Scientist: Here are the two chains, starting with the target, the enzyme 8-oxo-dGTP diphosphatase, which clears an oxidised nucleotide before it can be built into DNA.
Target: MQGYNLVAVFSADGQKMLMCRRIKDPYKGLKNFVGGKIEAGENGVDAAYRELFEETGITREDIALVHLMDFTYPLDPCYVEVYAGQLKRDVPINGEENPLFWSGLDSDFFDMRQYAGEGNIGHIMEHIKLNYDKIFLTKGKFK
Starting binder: MEKIDEEDLPEEILSILKKNGDNGRFRFEPDDTEYILHVLIYKTDEDTVDVKIAFLTEDGRITVMKFRIYLNQ

A model of the two together, with the target as the first chain:
Amino acid sequence: MQGYNLVAVFSADGQKMLMCRRIKDPYKGLKNFVGGKIEAGENGVDAAYRELFEETGITREDIALVHLMDFTYPLDPCYVEVYAGQLKRDVPINGEENPLFWSGLDSDFFDMRQYAGEGNIGHIMEHIKLNYDKIFLTKGKFK
Amino acid sequence: MEKIDEEDLPEEILSILKKNGDNGRFRFEPDDTEYILHVLIYKTDEDTVDVKIAFLTEDGRITVMKFRIYLNQ
């Protein structure tokens, strides 16, 4: 079964998250988290750090990723591992595949006309809220 | 995409599909089935509908079922 990942990165001040715009189908034109395929023989956390570095230039020194949740697609079949973390300090971001941008946190993340995954980004944001203390380094509260 | 005949769907899913008709895309969370998180319905042509169902499984994962329904069969 092919595995994929998504990586939610929060800015050092906790006010924004890193997203990309899809330039190819599926979900062309929609916002998504960075991520990609888990390679044969690769463990999931290593794949998450590798994809994050390849797509953004963010390194293991910049962020500690938490394995947040999984989506399973029995009929495809495939699965998606979701990771999240907050940058220890803001760093330059280098996007080569999809355009990258910092997005605010006040949005309807279930809106399928804006976000890839037919509501999955909304479920991810709900799980991030429930796991705030594991993900965020600062003492502020995610709204 | 997996293809499933209308008669093979759970009655809860059939009820949701029939209530909301065949126009456009719909997102809703059924109140009576607490393990179903949402259902999305896309009419792809006059006789076919694509469906995504997301629900929480006992192992704490979100399971997503995507399939196509033929309405006039």
């Amino acid at each position: 079964m092919q595995g994929y990942n998504l990586v939610a990165v929060f800015s050092a001040d906790g006010q924004k998250m890193l997203m990309c715009r899809r330039i190819k189908d599926p979900y062309k034109g929609l916002k998504n988290f960075v991520g990609g395929k888990i390679e044969a023989g690769e463990n999931g956390v290593d794949a998450a750090y590798r994809e994050l570095f390849e797509e953004t230039g963010i390194t293991r020194e910049d962020i500690a990723l938490v394995h947040l949740m999984d989506f399973t697609y029995p009929l495809d079949p495939c699965y998606v591992e979701v990771y999240a973390g907050q940058l220890k300090r803001d760093v330059p971001i280098n996007g080569e595949e999809n355009p990258l941008f910092w997005s605010g946190l006040d949005s309807d993340f279930f809106d399928m006309r804006q976000y890839a995954g037919e509501g999955n980004i909304g479920h991810i944001m709900e799980h991030i809220k429930l796991n705030y203390d594991k993900i965020f380094l600062t003492k502020g509260k995610f709204k | 995409m997996e293809k499933i005949d209308e008669e093979d769907l759970p009655e809860e899913i059939l009820s949701i599909l029939k209530k909301n008709g065949d126009n456009g895309r719909f997102r809703f969370e059924p109140d009576d089935t607490e393990y179903i998180l949402h259902v999305l319905i896309y009419k792809t042509d006059e006789d076919t509908v694509d469906v995504k169902i997301a629900f929480l499984t006992e192992d704490g994962r979100i399971t997503v079922m995507k399939f196509r329904i033929y309405l006039n069969q």
Where on the target is the binder meant to sit?

Colleague: On a patch built from three pieces. One is a target strand, Met69 to Tyr73, running into Pro74 and Leu75. Another is loop: Phe110, Met112 and Gly117 to Gly119. The third is a helix face with Asn120, His123, Glu126 and His127. So the patch mixes greasy and aromatic side chains with acids and histidines. The binder is a 73-residue minibinder, and its strands supply the residues we'll discuss. Structures and outcomes here are all computed: a structure prediction model's rating of the interface stands in for binding, and nothing has been measured.

Scientist: The first variant is R27I/R61N/I62T/K66Y. Position 27 is on the binder's second strand and the other three are on its fifth. What do the old residues touch?

Colleague: Nothing we can name, because the starting binder has no reliable placement on the target. The variant ranks worse, so the start remains the working design. The new residues have no trustworthy placement either, so the contacts can't explain the drop or say which mutation matters.

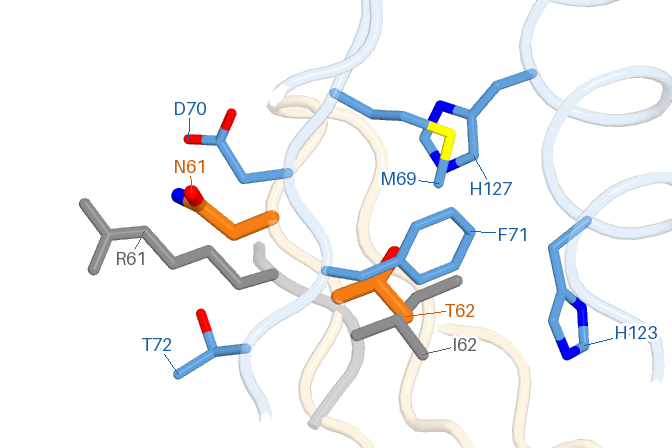
Close-up of I62T/R61N, with the old side chains gray, the new ones orange and target residues Met69, Asp70, Phe71, Thr72, His123 and His127 blue. In every panel, a dashed line is a polar contact in that particular model; only those that persist from model to model count as bonds in the text.

Scientist: Next is R27E/L37Y/H38N/Y42T, one change on strand 2 and three on strand 3. The old contacts are still undefined. Does this set shift anything?

Colleague: No, it ranks level with the working design and isn't carried forward. There is still no dependable pose, so the individual effects of the four mutations stay unknown.

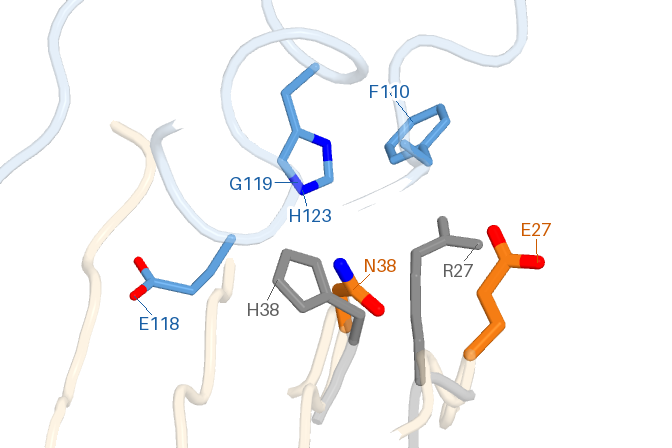
Close-up of H38N/R27E, with target residues Phe110, Glu118, Gly119 and His123.

Scientist: Then V64I alone, on strand 5. It adds a little greasy bulk, and again we have no reliable contacts for the old valine. How does it fare?

Colleague: Predicted binding is essentially unchanged, and Val64 stays. Without a settled pose, this says little about how isoleucine would behave in a well-placed binder.

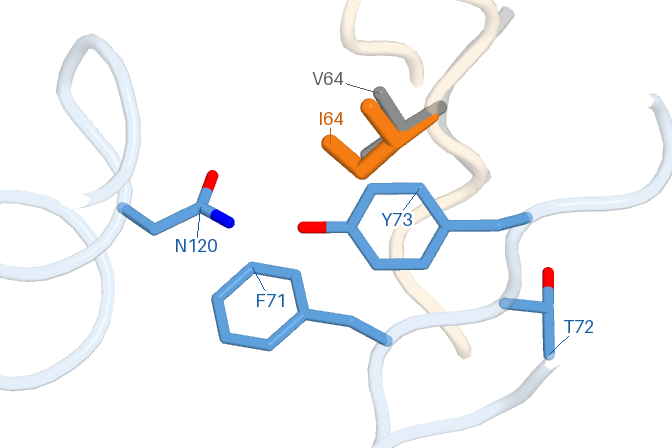
Close-up of V64I, with target residues Phe71, Thr72, Tyr73 and Asn120.

Scientist: H38Y puts a tyrosine where the binder has His38, mid-strand 3. The histidine's contacts are undefined too. What happens?

Colleague: This variant ranks far better and becomes the working design. The model now places the binder with confidence, and Tyr38 packs against the target's Phe110, His123 and Glu126. A likely reason is that a large aromatic side chain suits a spot lined by Phe110 and His123.

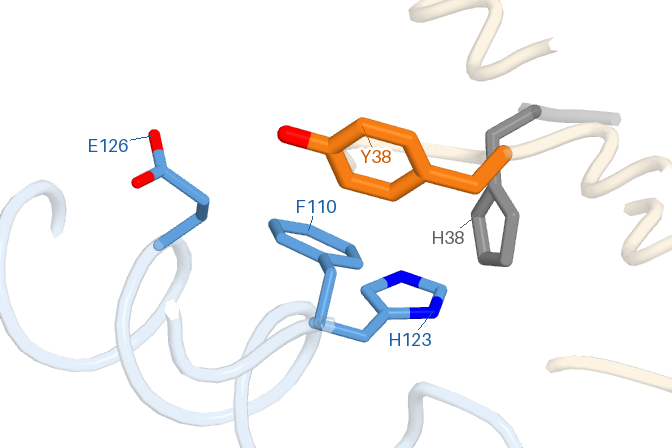
Close-up of H38Y, the old binder laid onto the new pose, with target residues Phe110, His123 and Glu126.

Scientist: Now there are contacts to reason from. N23Y changes strand 2, where Asn23 makes no lasting contact with the target. Does a tyrosine find something?

Colleague: Not by itself. The variant ranks about the same, so Asn23 is kept. Tyr23 has no stable partner either. Elsewhere, the binder's Leu40 gains packing on Met112 while its Val64 loses Phe71. With no contact made by the new side chain, a flat result is unsurprising.

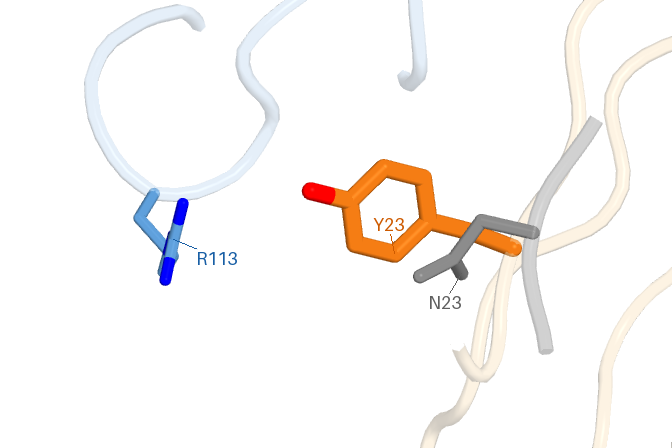
Close-up of N23Y, with target residue Arg113.

Scientist: The next variant is N23Y/Y42L/A54N/L56E. In the working design, Asn23 and Leu56 have no steady contact and Ala54 only grazes His123. Tyr42 does more: it packs on Met112 and hydrogen-bonds to the backbone of Phe110. Is it worth giving that up?

Colleague: As a set, yes: predicted binding is stronger, and all four mutations are carried forward. The binder shifts on the target. Tyr23 now packs on Phe110, and Leu42 on Met112 and Glu118. Asn54 hydrogen-bonds to Asn120 and His123, and Glu56 to His123 and His127. The move costs Arg25 and Arg27 their salt bridges with Asp108 and Glu126. The new polar side chains plausibly suit the histidine-rich helix, but the four came together, so none can take the credit alone.

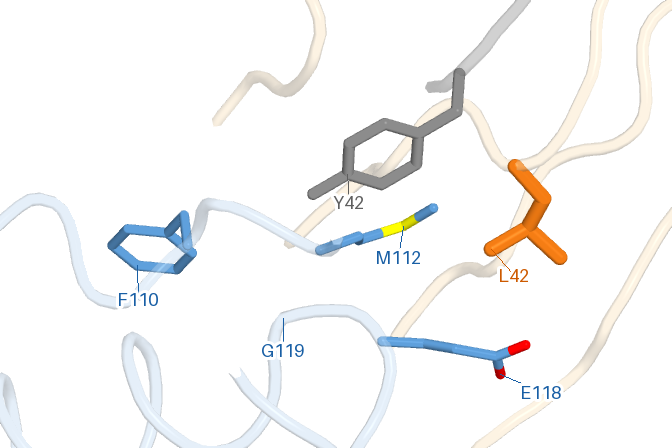
Close-up of Y42L, with target residues Phe110, Met112, Glu118 and Gly119.

Scientist: N54D follows, on strand 4. Asn54 packs on His123 and hydrogen-bonds to it and to Asn120. Would an acid do as well?

Colleague: It does equally well in the predictions: no meaningful change, and Asn54 stays. Asp54 keeps both the packing and the hydrogen bond with His123 but loses Asn120. Perhaps the retained polar link to His123 is enough.

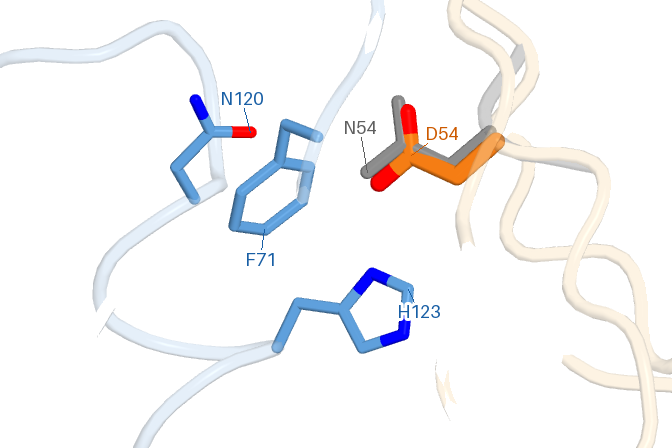
Close-up of N54D, with target residues Phe71, Asn120 and His123.

Scientist: E2L is at the start of strand 1, where Glu2 just grazes the target's Leu75. What does a leucine do there?

Colleague: It ranks better, and Leu2 joins the working design. The new side chain packs properly on Leu75. Greasy against greasy is the simple explanation; a charged glutamate has little to gain from that neighbour.

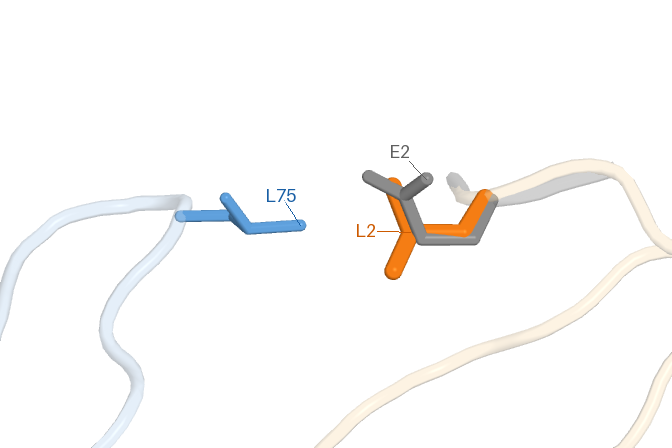
Close-up of E2L, with target residue Leu75.

Scientist: L40G/K52I/N54L/V64I touches several contacts at once. Leu40 packs on Met112 and Glu118. Lys52 packs on Glu118, hydrogen-bonds to its backbone, and also hydrogen-bonds to Asn120. Asn54 holds Asn120 and His123. Val64 packs on Phe71 and Tyr73 and pairs backbone to backbone with Thr72. How does the set rank?

Colleague: Far worse, and the working design stands. The confident placement disappears, so no new contacts can be listed. Removing bulk at 40 and polar groups at 52 and 54 could each contribute, but this variant can't separate them.

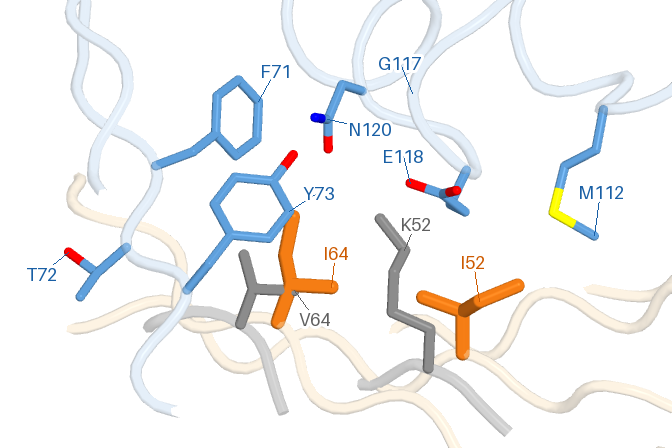
Close-up of V64I/K52I, with target residues Phe71, Thr72, Tyr73, Met112, Gly117, Glu118 and Asn120.

Scientist: R61K swaps one positive side chain for another on strand 5. Arg61 only skims Asp70. Any difference?

Colleague: None worth acting on, so Arg61 remains. Lys61 skims Asp70 in the same way, which fits a swap that preserves charge. Nearby, the binder's Gly60 gains a backbone hydrogen bond with Asp70, and Leu40 gains packing on Gly119, without a visible benefit in rank.

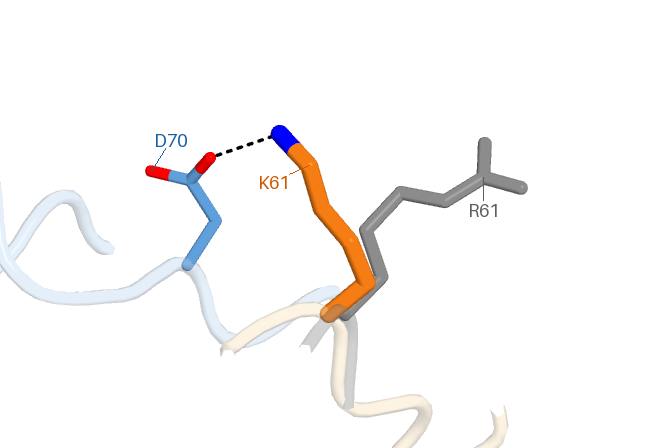
Close-up of R61K, with target residue Asp70.

Scientist: G60Y/R61I/I62M/V64I rewrites much of strand 5. Gly60 grazes Met69 and Asp70, and Arg61 skims Asp70. Ile62 packs on Met69, Phe71 and His123, with backbone hydrogen bonds to Asp70 and Thr72. Val64 has the Phe71, Tyr73 and Thr72 contacts you've described. Can the strand absorb all that?

Colleague: Apparently not. Predicted binding is much weaker, the reliable pose is gone, and none of the four is kept. The strand pairs with the target's own strand, so disturbing it is a plausible cause, but the culprit can't be named from this set.

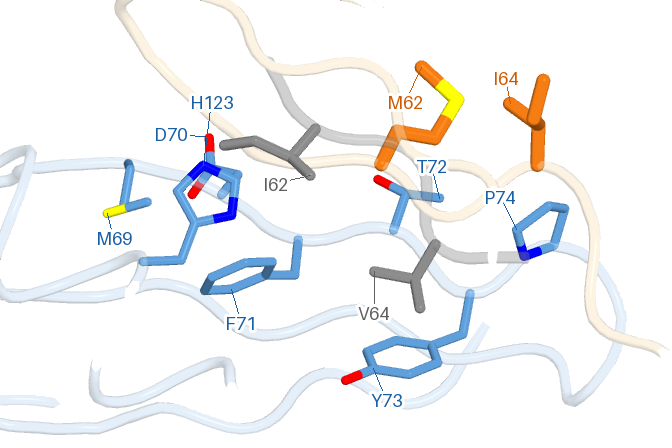
Close-up of I62M/V64I, the variant laid onto the earlier design's pose, with target residues Met69, Asp70, Phe71, Thr72, Tyr73, Pro74 and His123.

Scientist: G60Y by itself, then. Same glycine, same grazing contacts with Met69 and Asp70. What does the tyrosine do alone?

Colleague: It ranks about the same, and Gly60 stays. Tyr60 packs on Met69 and His127, and its backbone hydrogen-bonds to Asp70. Lys52 also gains the backbone of Gly117, while Leu40 loses its packing on Glu118. The gains may be offset by that loss. At least G60Y on its own doesn't account for the previous collapse.

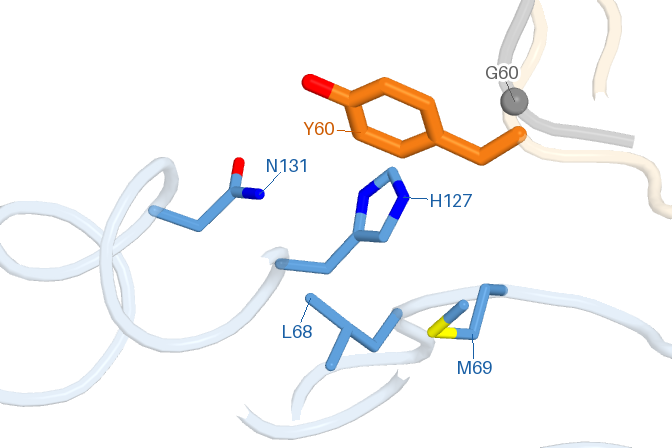
Close-up of G60Y, with target residues Leu68, Met69, His127 and Asn131.

Scientist: E56F is on strand 4. Glu56 hydrogen-bonds to His123 and His127. Could an aromatic ring stack up well against two histidines?

Colleague: It does pack on both, yet the variant ranks far worse, so Glu56 is retained. The hydrogen bonds are gone, and Leu40 loses Glu118 as well. The likely lesson is that these histidines favour a polar, acidic partner here, and packing doesn't make up for losing it.

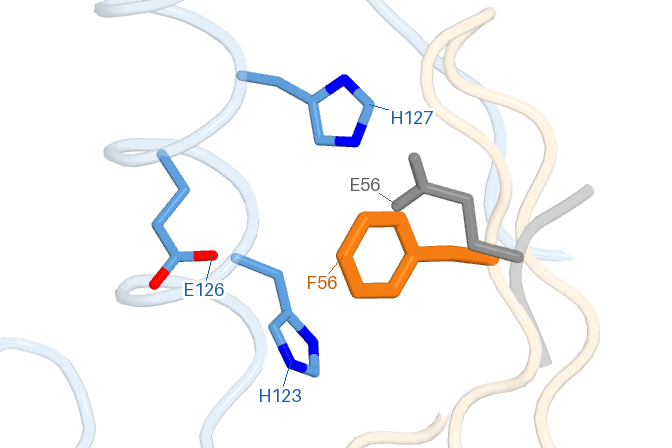
Close-up of E56F, with target residues His123, Glu126 and His127.

Scientist: Y38S revisits strand 3. Tyr38 packs on Phe110 and His123. Is a small hydroxyl enough?

Colleague: Predicted binding is weaker, and Tyr38 stays. Ser38 does hydrogen-bond to His123, and Arg27 regains a salt bridge with Glu126. But Tyr23 loses its packing on Phe110, and Glu56 its hydrogen bond to His123. Serine is probably too small to replace the aromatic packing.

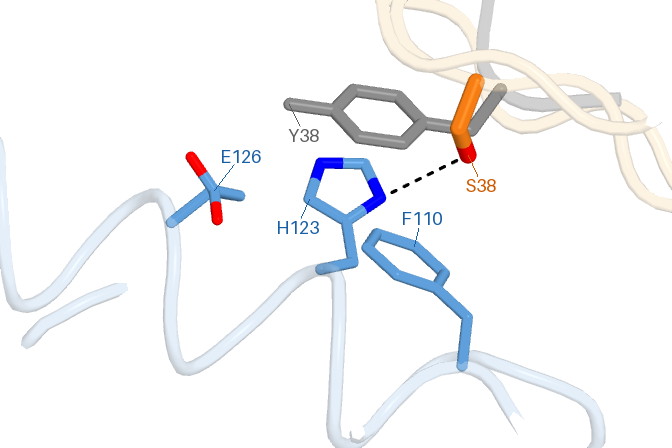
Close-up of Y38S, with target residues Phe110, His123 and Glu126.

Scientist: What about V64E? Val64 packs on Phe71 and Tyr73, with its backbone bonded to Thr72. The new side chain is charged.

Colleague: That ranks worse and is dropped. Glu64 keeps the Thr72 backbone link and the Tyr73 packing, and adds a hydrogen bond to Asn120. However, it loses Phe71 and sits close to Glu118, another negative charge. Leu2 also loses Leu75. Like charges and lost greasy packing are the probable reasons.

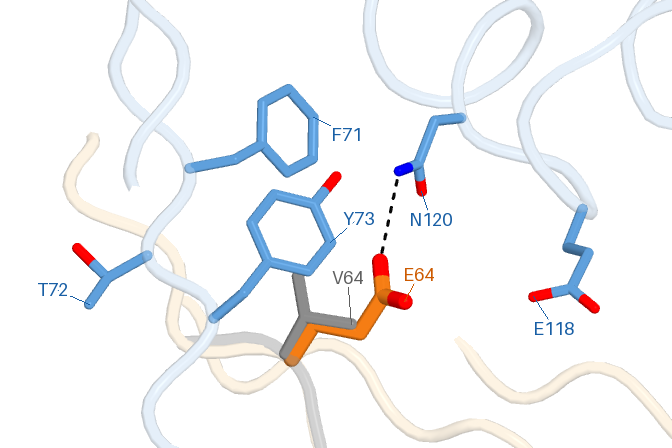
Close-up of V64E, with target residues Phe71, Thr72, Tyr73, Glu118 and Asn120.

Scientist: K52F trades away the lysine on strand 4 that packs on Glu118 and hydrogen-bonds to Glu118's backbone and to Asn120. Does aromatic bulk compensate?

Colleague: Far from it: the variant ranks far worse, and Lys52 is kept. Phe52 packs on Met112 and Glu118, and Tyr23 picks up extra contacts, including Asp111. Even so, the lysine's hydrogen bonds vanish, along with Asn54's to Asn120 and Glu56's to His123. Losing a positive, hydrogen-bonding side chain beside an acid is the likely cost.

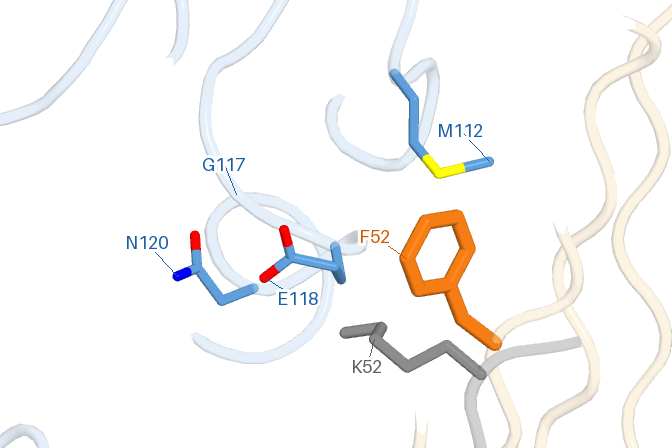
Close-up of K52F, with target residues Met112, Gly117, Glu118 and Asn120.

Scientist: L40F keeps strand 3 greasy but makes it aromatic. Leu40 packs on Met112 and Glu118. Is larger better?

Colleague: At this position, yes. The variant ranks better and becomes the working design. Phe40 packs on Phe110, Met112 and Gly119, giving up Glu118. Lys52 gains a hydrogen bond to the backbone of Gly117, though Leu42 loses Met112. The bigger ring probably covers more of the greasy loop.

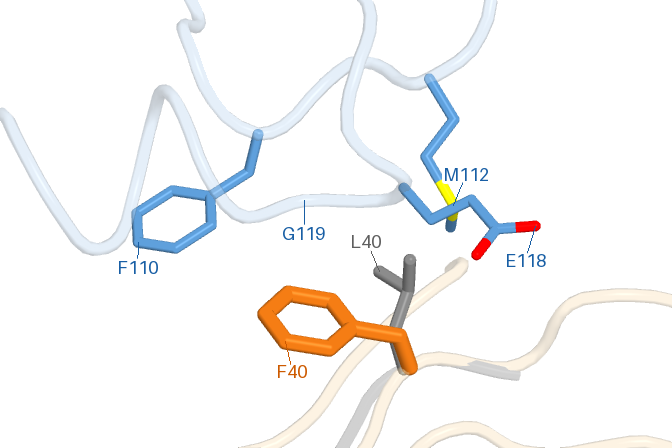
Close-up of L40F, with target residues Phe110, Met112, Glu118 and Gly119.

Scientist: And I62H, on strand 5? Ile62 packs on Phe71 and His123 and pairs through its backbone with Asp70 and Thr72. Histidine could add polar contacts.

Colleague: It adds them, but it ranks worse, so Ile62 stays. His62 keeps the packing and backbone pairing, reaches Met69, and hydrogen-bonds to His123, His127 and the backbone of Asp70. The contacts alone don't explain the decline. One possibility is that a polar ring is less at home than isoleucine beside Phe71.

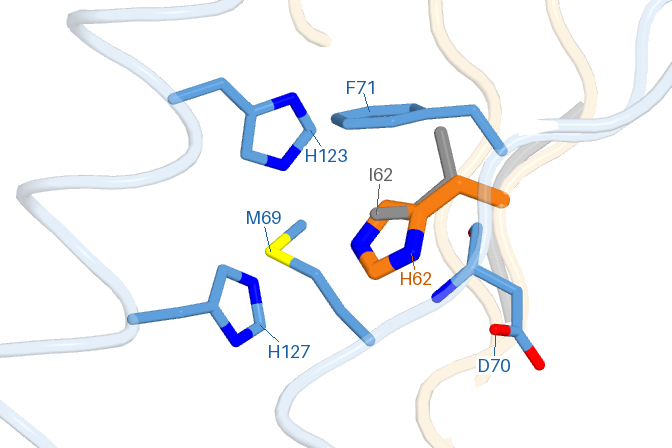
Close-up of I62H, with target residues Met69, Asp70, Phe71, His123 and His127.

Scientist: So which design ends up best?

Colleague: The one carrying L40F, along with E2L, N23Y, H38Y, Y42L, A54N and L56E. It ranks far better than the start, with a confident predicted interface.
Best design: MLKIDEEDLPEEILSILKKNGDYGRFRFEPDDTEYILYVFILKTDEDTVDVKINFETEDGRITVMKFRIYLNQ

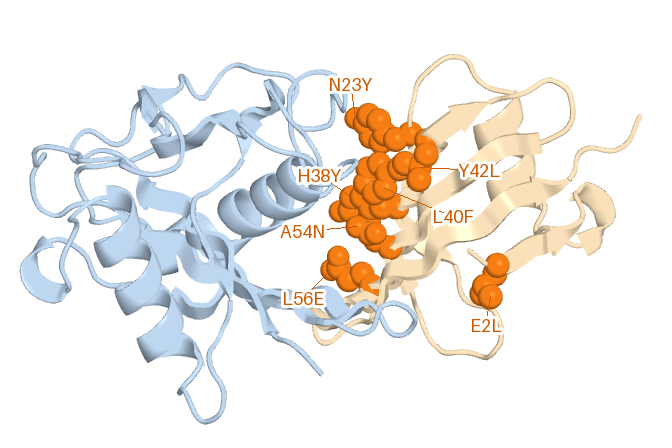
The whole final complex, target pale blue and binder pale orange, with the side chains that differ from the start as orange spheres.

Scientist: What does this target want from a binder, then?

Colleague: The predictions favour aromatic residues on strand 3 facing the Phe110 loop: tyrosine at 38, where serine ranks worse, and phenylalanine at 40, ahead of leucine. Leu42 and Tyr23 also pack there, but they arrived in a group, and N23Y alone changed nothing.

Strand 4 should be polar. Keep lysine at 52 for Glu118 and Asn120, and glutamate at 56 for the two histidines; phenylalanine is heavily penalised at either. Position 54 accepts asparagine or aspartate, both able to hydrogen-bond to His123.

Strand 5 wants modest greasy side chains at 62 and 64, against Phe71, while its backbone pairs with the target strand. Avoid histidine at 62 and glutamate at 64. Isoleucine at 64 remains unresolved: it was neutral alone before there was a reliable pose, and later appeared only in groups that failed. Positions 60 and 61 look tolerant of the single swaps tried. At position 2, leucine suits Leu75.

Some supporting contacts were never tested singly: Arg25 with Glu126, Lys66 with Glu118, and Thr63 and Met65 around Pro74. Keeping them is the cautious choice. Above all, don't judge a mutation by its contact count: several variants gained contacts and still ranked worse.